User: The target is a RelE/StbE family addiction module toxin from Spirochaetales, possibly just one domain of it: MYTIKLTQIAAEFIAKLDNKSQQQVLQKIEVLKEYPLKVGKPLKGNLQDYRSIRAVGQRYRIIYQVKENEIEVIIVAVGIRRDGDKKRDIYELMKKYLKIGLLPQ

The starting antibody Fv is: VH: EVQLVQSGAEVKEPGSSVKVSCKASGGTLAYVPSSWVRQAPGQGLEWMGVIVLILGRINYAQKFQGRVTITADESTTTVYMELSSLRSDDTALYYCARDPQFPDGEVDDDNNFAPWGQGTLVTVSS VL: AIRMTQSPSSLSASVGDRVTITCRASQSIFNVLNWYQQKPGKAPKVLIYGADTLMSGVPSRFSGSGSGTDFTLTISRLQPEDFATYYCQQMFISSYSFGGGTKVEIK

A model of the two together, with the target as the first chain:
């Protein structure tokens, strides 16, 4: 079983959600304890070291890294999926977060 | 390097309000959660609230809900905390603090190291 | 709100001793916990964030461990300058509550 760790930015986003969405996101994060490399999708480009899973239907994405040697999953961000919206889409925000050092490498 | 510099000590009458400022000398206000924490004489640390501009999030501790307001001015990199309806048990040292994970120790960053301001003593006369 | 129980409230130890301070959360906070050191008349200083990550410039005799609800700060060989009060703080969902503090006095 993998240990789940959160970045502060991920924790802050989860804290922003209403109670029902918050619980659904946390439940989905628990899925990552057993098979984090089999669930979700790997990301591409500058985000190639990350994976994502869907939460609350297709509304949110949970972005994570798997540290296989440490048996850890790092939840690096949670956000809204809005393809084509550079200001609100989580993948566009991830690129920005990497550039300004808000995420672990 | 980021330093947080707070406004000076204040002596206030019961029932009045106080507004404490916290100016960052470097870094950016938008990315870093900024908290206000107080410490009454001889007591432990008490969290009052947080502002997280990049997420549009403000939360207050329930004890202070309705009396505390946290605001920010990005153009001057300053965060403010206003506490209203003051009473004698609000006498405390008030600190602003930033999340130590930001930035990741890079660049403009570097180590600084004092993610807490120097503290502002607010004394409410009895 | 998440309650943080910190123990002990105070302790006395000799230079060179190993000191252990614990915090327990009322519900899981994953690893979202910081440790602070505060000396009399000074602002608190961050020692550890994310439960186990040392801040730059903090001596390696300090270490943090734990996840979920139980967390530990360890000073492996206490030094005279480590006389201080130590606090944990959870920074998970909504509130960022502190533990009650642990005053470490050097004999």

Where do they meet?

Model: The light chain (LC) lies against the target's I4–L6 strand and the helix after it. The heavy chain (HC) shares that helix, around Q8 and E12, and reaches Y97, I100 and L102 near the C-terminus. Numbering is sequential along each chain. All structures and outcomes here are computed, and none has been tested experimentally.

User: What happens with LC V32W and LC F92V together?

Model: Predicted binding is much weaker. LC V32 normally rests against target A11, and LC F92 against L6, but the mutant cannot be placed reliably. Tryptophan may crowd the helix, or valine may leave a gap; the pair does not separate these possibilities.

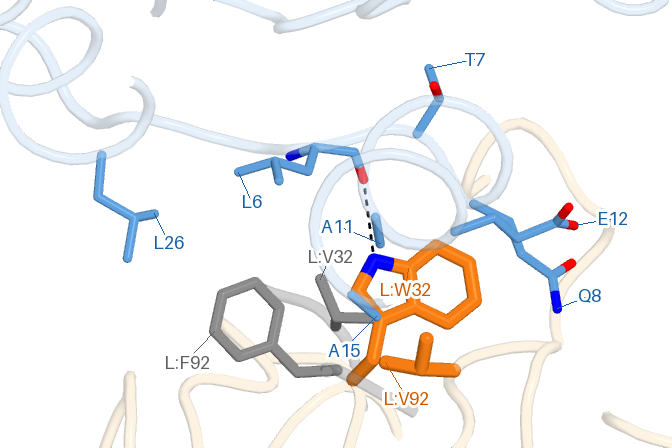
LC V32W and F92V near target L6 and A11, with old side chains gray, new ones orange and target residues blue. Here and below, any dashes link polar atoms that lie close in one sampled model; the text counts only contacts that most of the models share.

User: And HC I54T?

Model: It is predicted to be harmless, with no gain either. The isoleucine touches target Y97, while the smaller, polar threonine finds no lasting partner. HC Y31's contact with K96 and HC L55's backbone hydrogen bond to K16 also disappear, suggesting that these contacts contribute little. The starting sequence remains the working design.

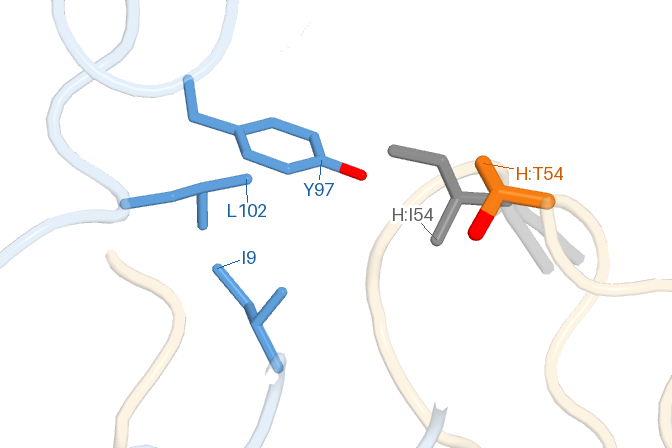
HC I54T with target I9, Y97 and L102.

User: What about LC F30P?

Model: This mutant is predicted to bind far more weakly. The phenylalanine covers a hydrophobic patch of target I4, L6 and L26. With proline, no dependable binding mode emerges, probably because it cannot span the patch and also constrains the loop.

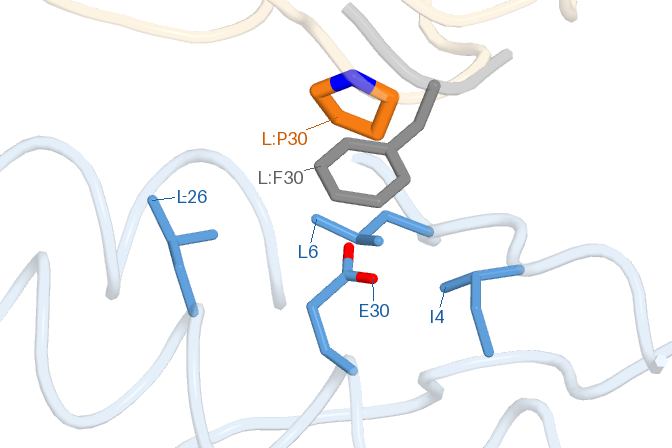
LC F30P with target I4, L6, L26 and E30.

User: How does LC M91L fare?

Model: Predicted binding is about the same, so methionine stays. Leucine loses the packing against target Q8 but retains the backbone hydrogen bond to it, which needs no particular side chain. LC V32 picks up L6, and HC Y31 lets go of K96.

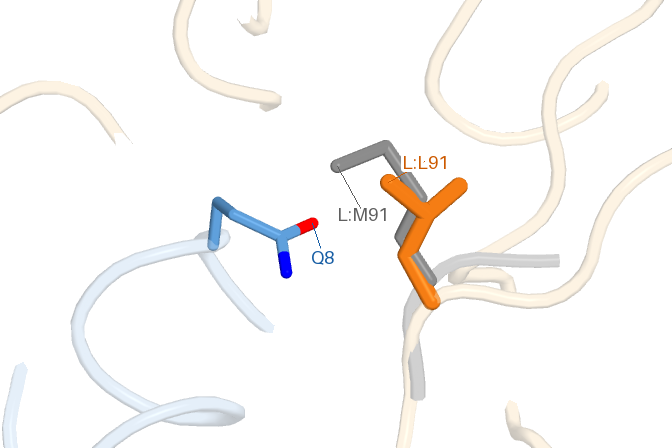
LC M91L beside target Q8.

User: What does LC N31M do?

Model: It is predicted to weaken binding sharply, leaving the complex's arrangement uncertain. The asparagine lies against target K5 and hydrogen-bonds to the backbone of L6. Methionine has no amide to pair with that strand edge, a likely reason for the loss.

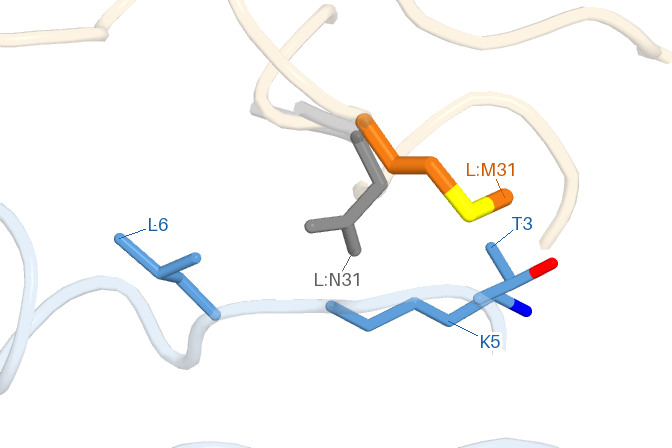
LC N31M laid onto the earlier pose, with target T3, K5 and L6.

User: Suppose HC Y31D is combined with HC L55M.

Model: Predicted binding hardly changes, and the pair is not kept. Aspartate gives up the tyrosine's contacts with target K96, I100 and L102. Methionine keeps the leucine's E12 contact and backbone bond to K16 but loses F13, while LC I93 leaves Q22. The contacts do not explain why these losses cost so little.

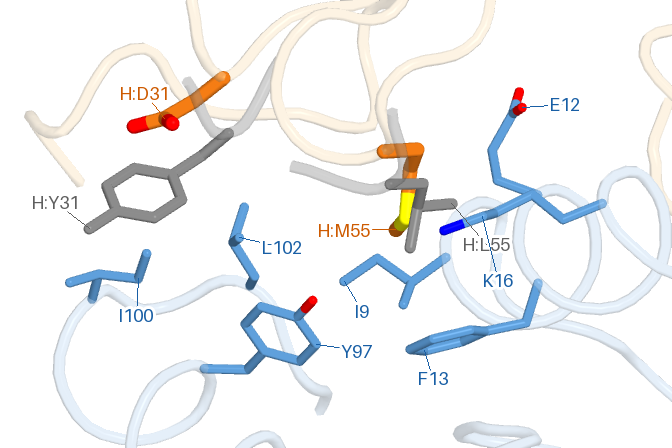
HC Y31D and L55M with target E12, F13, K16, I100 and L102.

User: What about LC N31L with LC S94I?

Model: Predicted binding is far weaker, with no trustworthy structure. LC S94 only grazes target A15, whereas leucine at LC 31 removes the amide that bonds to L6. That loss is the likelier cause, though the isoleucine may contribute.

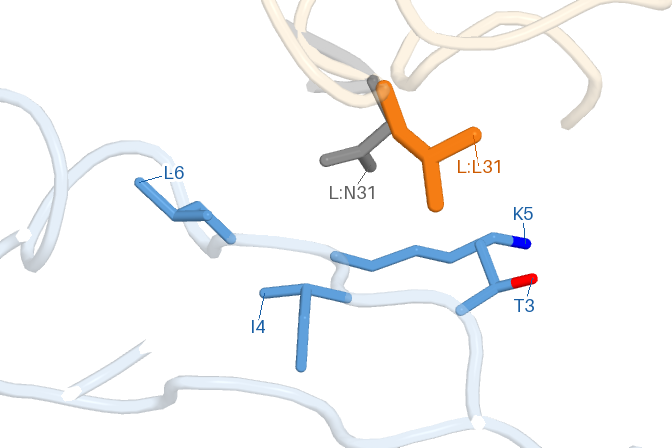
LC N31L laid onto the earlier pose, with target T3 through L6.

User: And HC Y31F with LC N31Q?

Model: The pair is predicted to be very harmful, and its position on the target is unresolved. Phenylalanine preserves the ring that meets target K96, I100 and L102. Glutamine preserves the amide but adds a carbon, which may spoil the bond to L6.

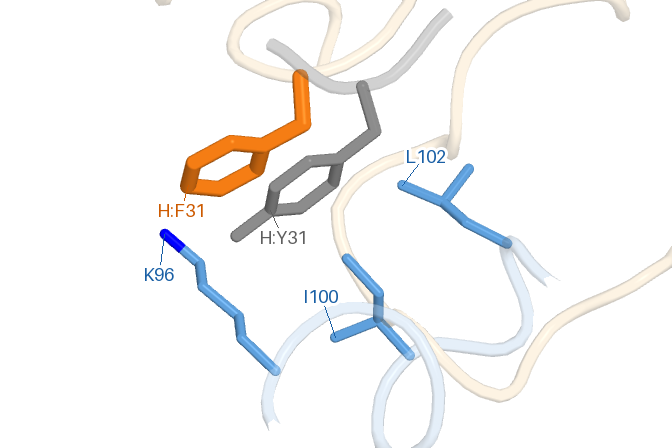
HC Y31F laid onto the earlier pose, with target K96, I100 and L102.

User: How about LC V32K and LC F92Y?

Model: This combination is predicted to bind much more weakly and yields no reliable pose. A charge replaces the valine beside target A11, and a hydroxyl joins the ring beside L6. Either could be costly to bury on this nonpolar surface.

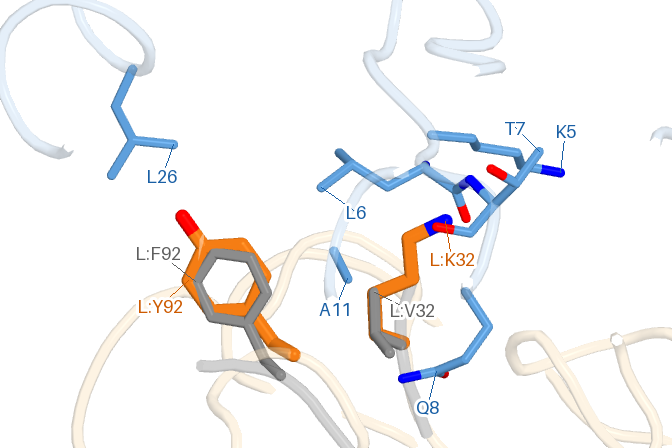
LC V32K and F92Y laid onto the earlier pose, near target L6, A11 and L26.

User: What if LC N31Q comes with HC Y31R?

Model: Predicted binding is again much weaker, with no settled placement. Arginine replaces the ring beside target K96, I100 and L102, and might be repelled by the lysine. Still, both glutamine mutants fare alike, while HC 31 tolerates aspartate in another pair, so suspicion falls on the disturbed bond to L6.

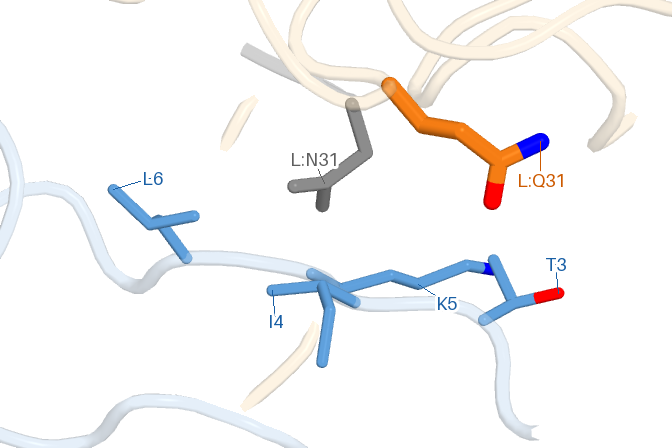
LC N31Q with target T3 through L6.

User: What do HC Q101L and LC Y96K do together?

Model: They are predicted to strengthen binding, and this mutant becomes the working design. HC L101 keeps the glutamine's contact with target Q8 and adds hydrophobic packing against L102. LC K96 replaces a hydrogen bond to E12 with a salt bridge, plausibly useful because the acidic HC D99 is also near E12.

The pose shifts too: HC R57 packs against E12, LC V32 reaches L6, and HC F102 leaves Q8. Neither substitution can be credited alone.

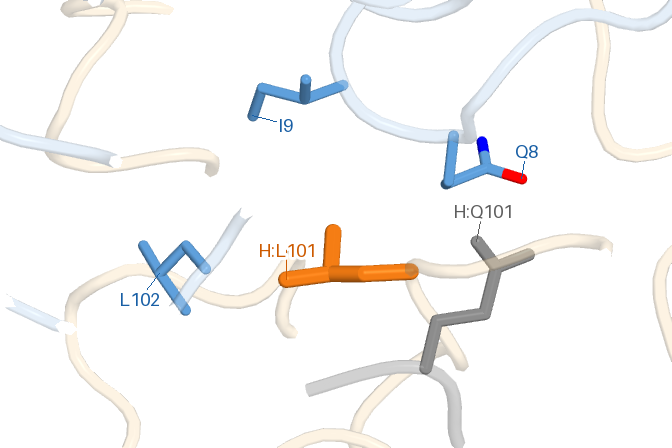
HC Q101L with target Q8, I9 and L102.

User: What about HC D104H with LC V32L?

Model: The mutant is predicted to bind more tightly, so both join the working design. HC D104 only brushes target P104, while histidine settles against I74. At LC 32, leucine keeps the valine's contact with L6 but drops A11. A better hydrophobic fit or the removal of a charge could be responsible.

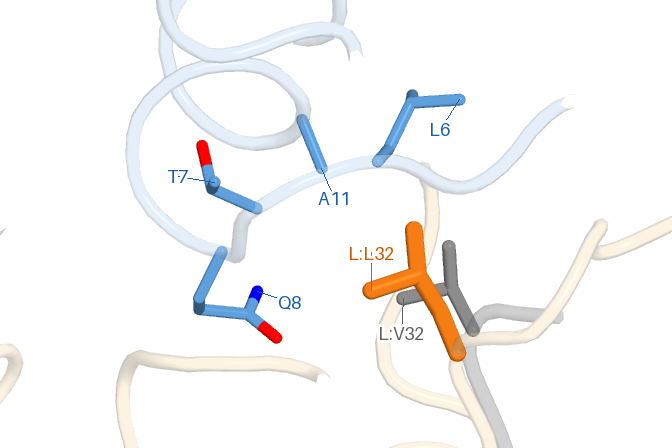
LC V32L with target L6, T7, Q8 and A11.

User: And LC K96G?

Model: Predicted binding is weaker. Glycine loses the salt bridge to target E12 and makes no lasting contact. HC L55 also loses F13 and its bond to K16, and HC I54 leaves L93. New contacts from HC R57 to K16 and LC F92 to A11 apparently do not compensate, which supports a role for the lysine.

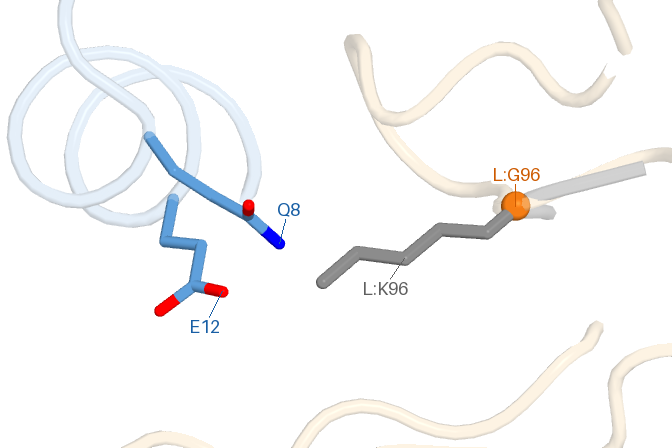
LC K96G with target Q8 and E12.

User: How do HC N111E and LC N31D fare?

Model: They are predicted to weaken binding greatly, leaving no credible pose. Each asparagine hydrogen-bonds to the target backbone, HC N111 at I100 and LC N31 at L6. Carboxylates cannot donate hydrogen bonds as amides do, so either bond may be lost, even though aspartate matches asparagine in size.

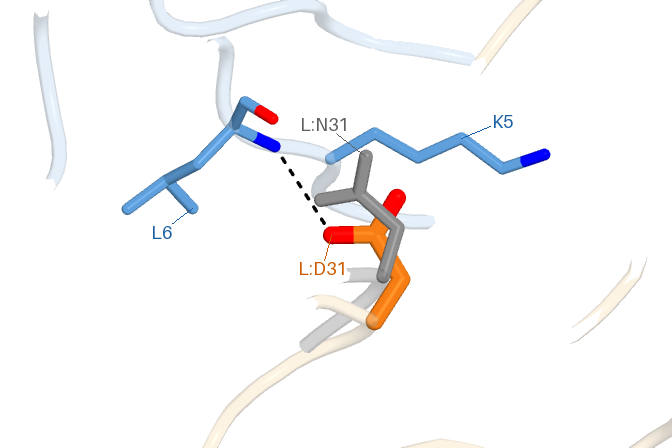
LC N31D with target K5 and L6.

User: What happens with HC Y31N and LC M91Q?

Model: This mutant is predicted to bind more weakly. HC N31 still touches target I100 and L102, as tyrosine does. LC Q91, however, only skims Q8 and A11, losing methionine's packing and backbone bond to Q8. Elsewhere, HC R57 gains K16 and HC I54 loses L93. Since the tolerated leucine at LC 91 keeps the Q8 bond, its loss is a plausible but unisolated cause.

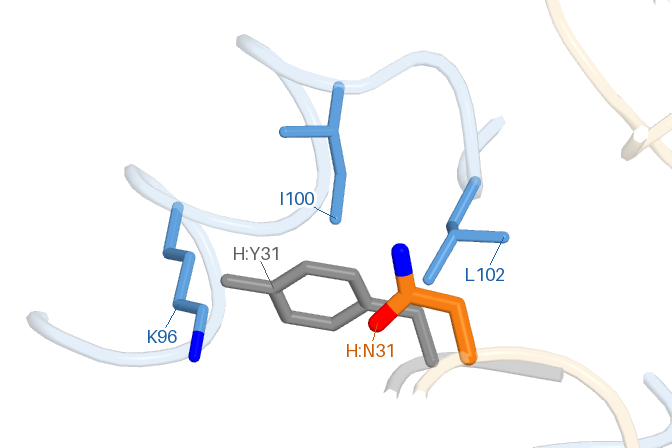
HC Y31N with target K96, I100 and L102.

User: What does LC F30Y do?

Model: Predicted binding is stronger, and the tyrosine enters the working design. Its ring still covers target I4 and L6, and its hydroxyl adds a hydrogen bond to E30. That bond seems to outweigh the ring's lost contact with L26, along with those of HC I54 with L93 and HC F102 with L102 and L103.

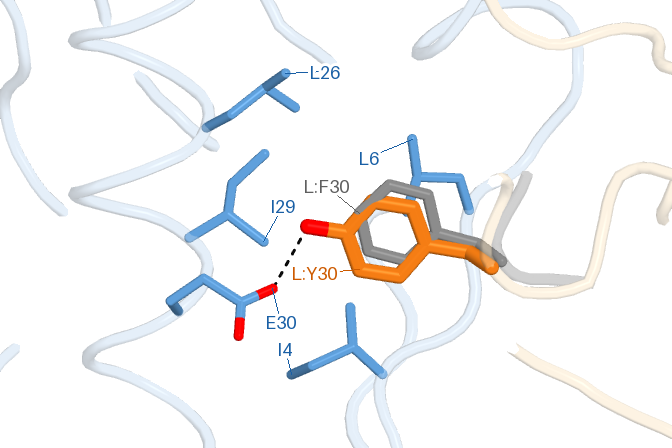
LC F30Y with target I4, L6, L26, I29 and E30.

User: And LC L32D?

Model: It is predicted to be severely harmful, and the binding mode becomes uncertain. Leucine sits against target L6, so aspartate would presumably trade hydrophobic packing for a charge stripped of its water.

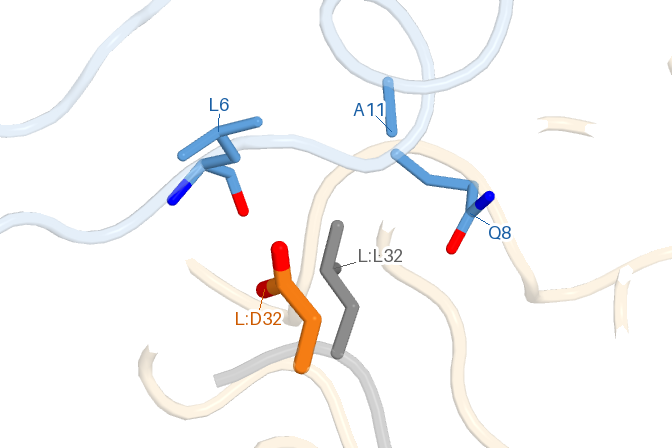
LC L32D laid onto the earlier pose, with target L6, Q8 and A11.

User: What about HC I54L with LC F92L?

Model: Predicted binding is weaker. HC 54 touches target Y97 either way, but LC 92, whose ring now rests on L26, only grazes L6, A11 and A15 as leucine. HC P33 loses E12, HC R57 its salt bridge to E12, and HC L55 its bond to K16. HC H104 gains I74 and LC Y30 packs against E30, apparently not enough. The smaller LC side chain may unsettle the interface, though it is not tested alone.

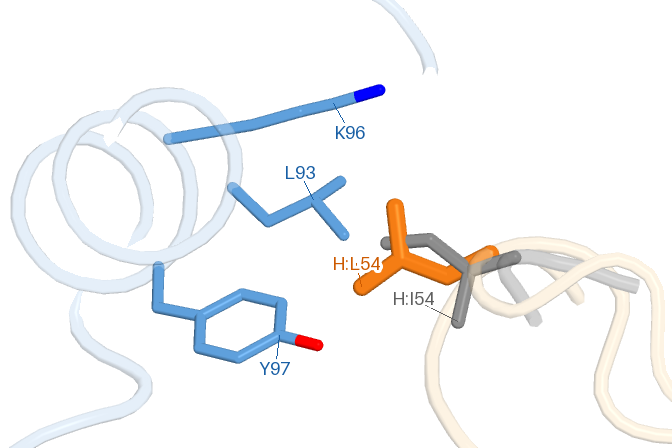
HC I54L with target L93, K96 and Y97.

User: Which design comes out best?

Model: The working design with HC Q101L and D104H plus LC F30Y, V32L and Y96K. It is predicted to bind far more tightly than the start, with a confidently modelled interface.

Its sequence is: VH: EVQLVQSGAEVKEPGSSVKVSCKASGGTLAYVPSSWVRQAPGQGLEWMGVIVLILGRINYAQKFQGRVTITADESTTTVYMELSSLRSDDTALYYCARDPLFPHGEVDDDNNFAPWGQGTLVTVSS VL: AIRMTQSPSSLSASVGDRVTITCRASQSIYNLLNWYQQKPGKAPKVLIYGADTLMSGVPSRFSGSGSGTDFTLTISRLQPEDFATYYCQQMFISSKSFGGGTKVEIK

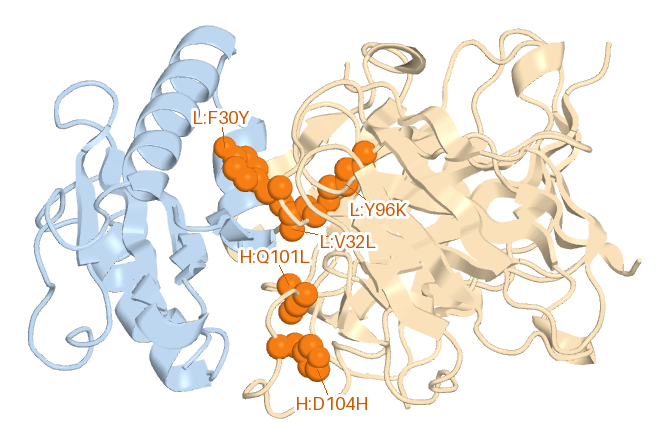
The final complex, with the target pale blue, the binder pale orange and side chains that differ from the start as orange spheres.

User: What does this target want from a binder?

Model: The predictions favor a close fit along the target's I4–L6 strand. That means tyrosine at LC 30 to cover I4 and L6 and bond to E30, asparagine at LC 31 for the L6 backbone, and a medium-sized aliphatic residue at LC 32. Phenylalanine at LC 92 appears useful against L26, though it is only changed in pairs.

On the helix, they favor keeping LC 91's backbone bond to Q8 and meeting E12 with positive charges from LC K96 and HC R57. Leucine at HC 101 suits target L102, while HC 31 and 54 look more forgiving.

The changes to avoid are replacing LC N31, even with a near relative, putting proline at LC 30, placing charge or probably a bulky ring at LC 32, and removing the lysine at LC 96.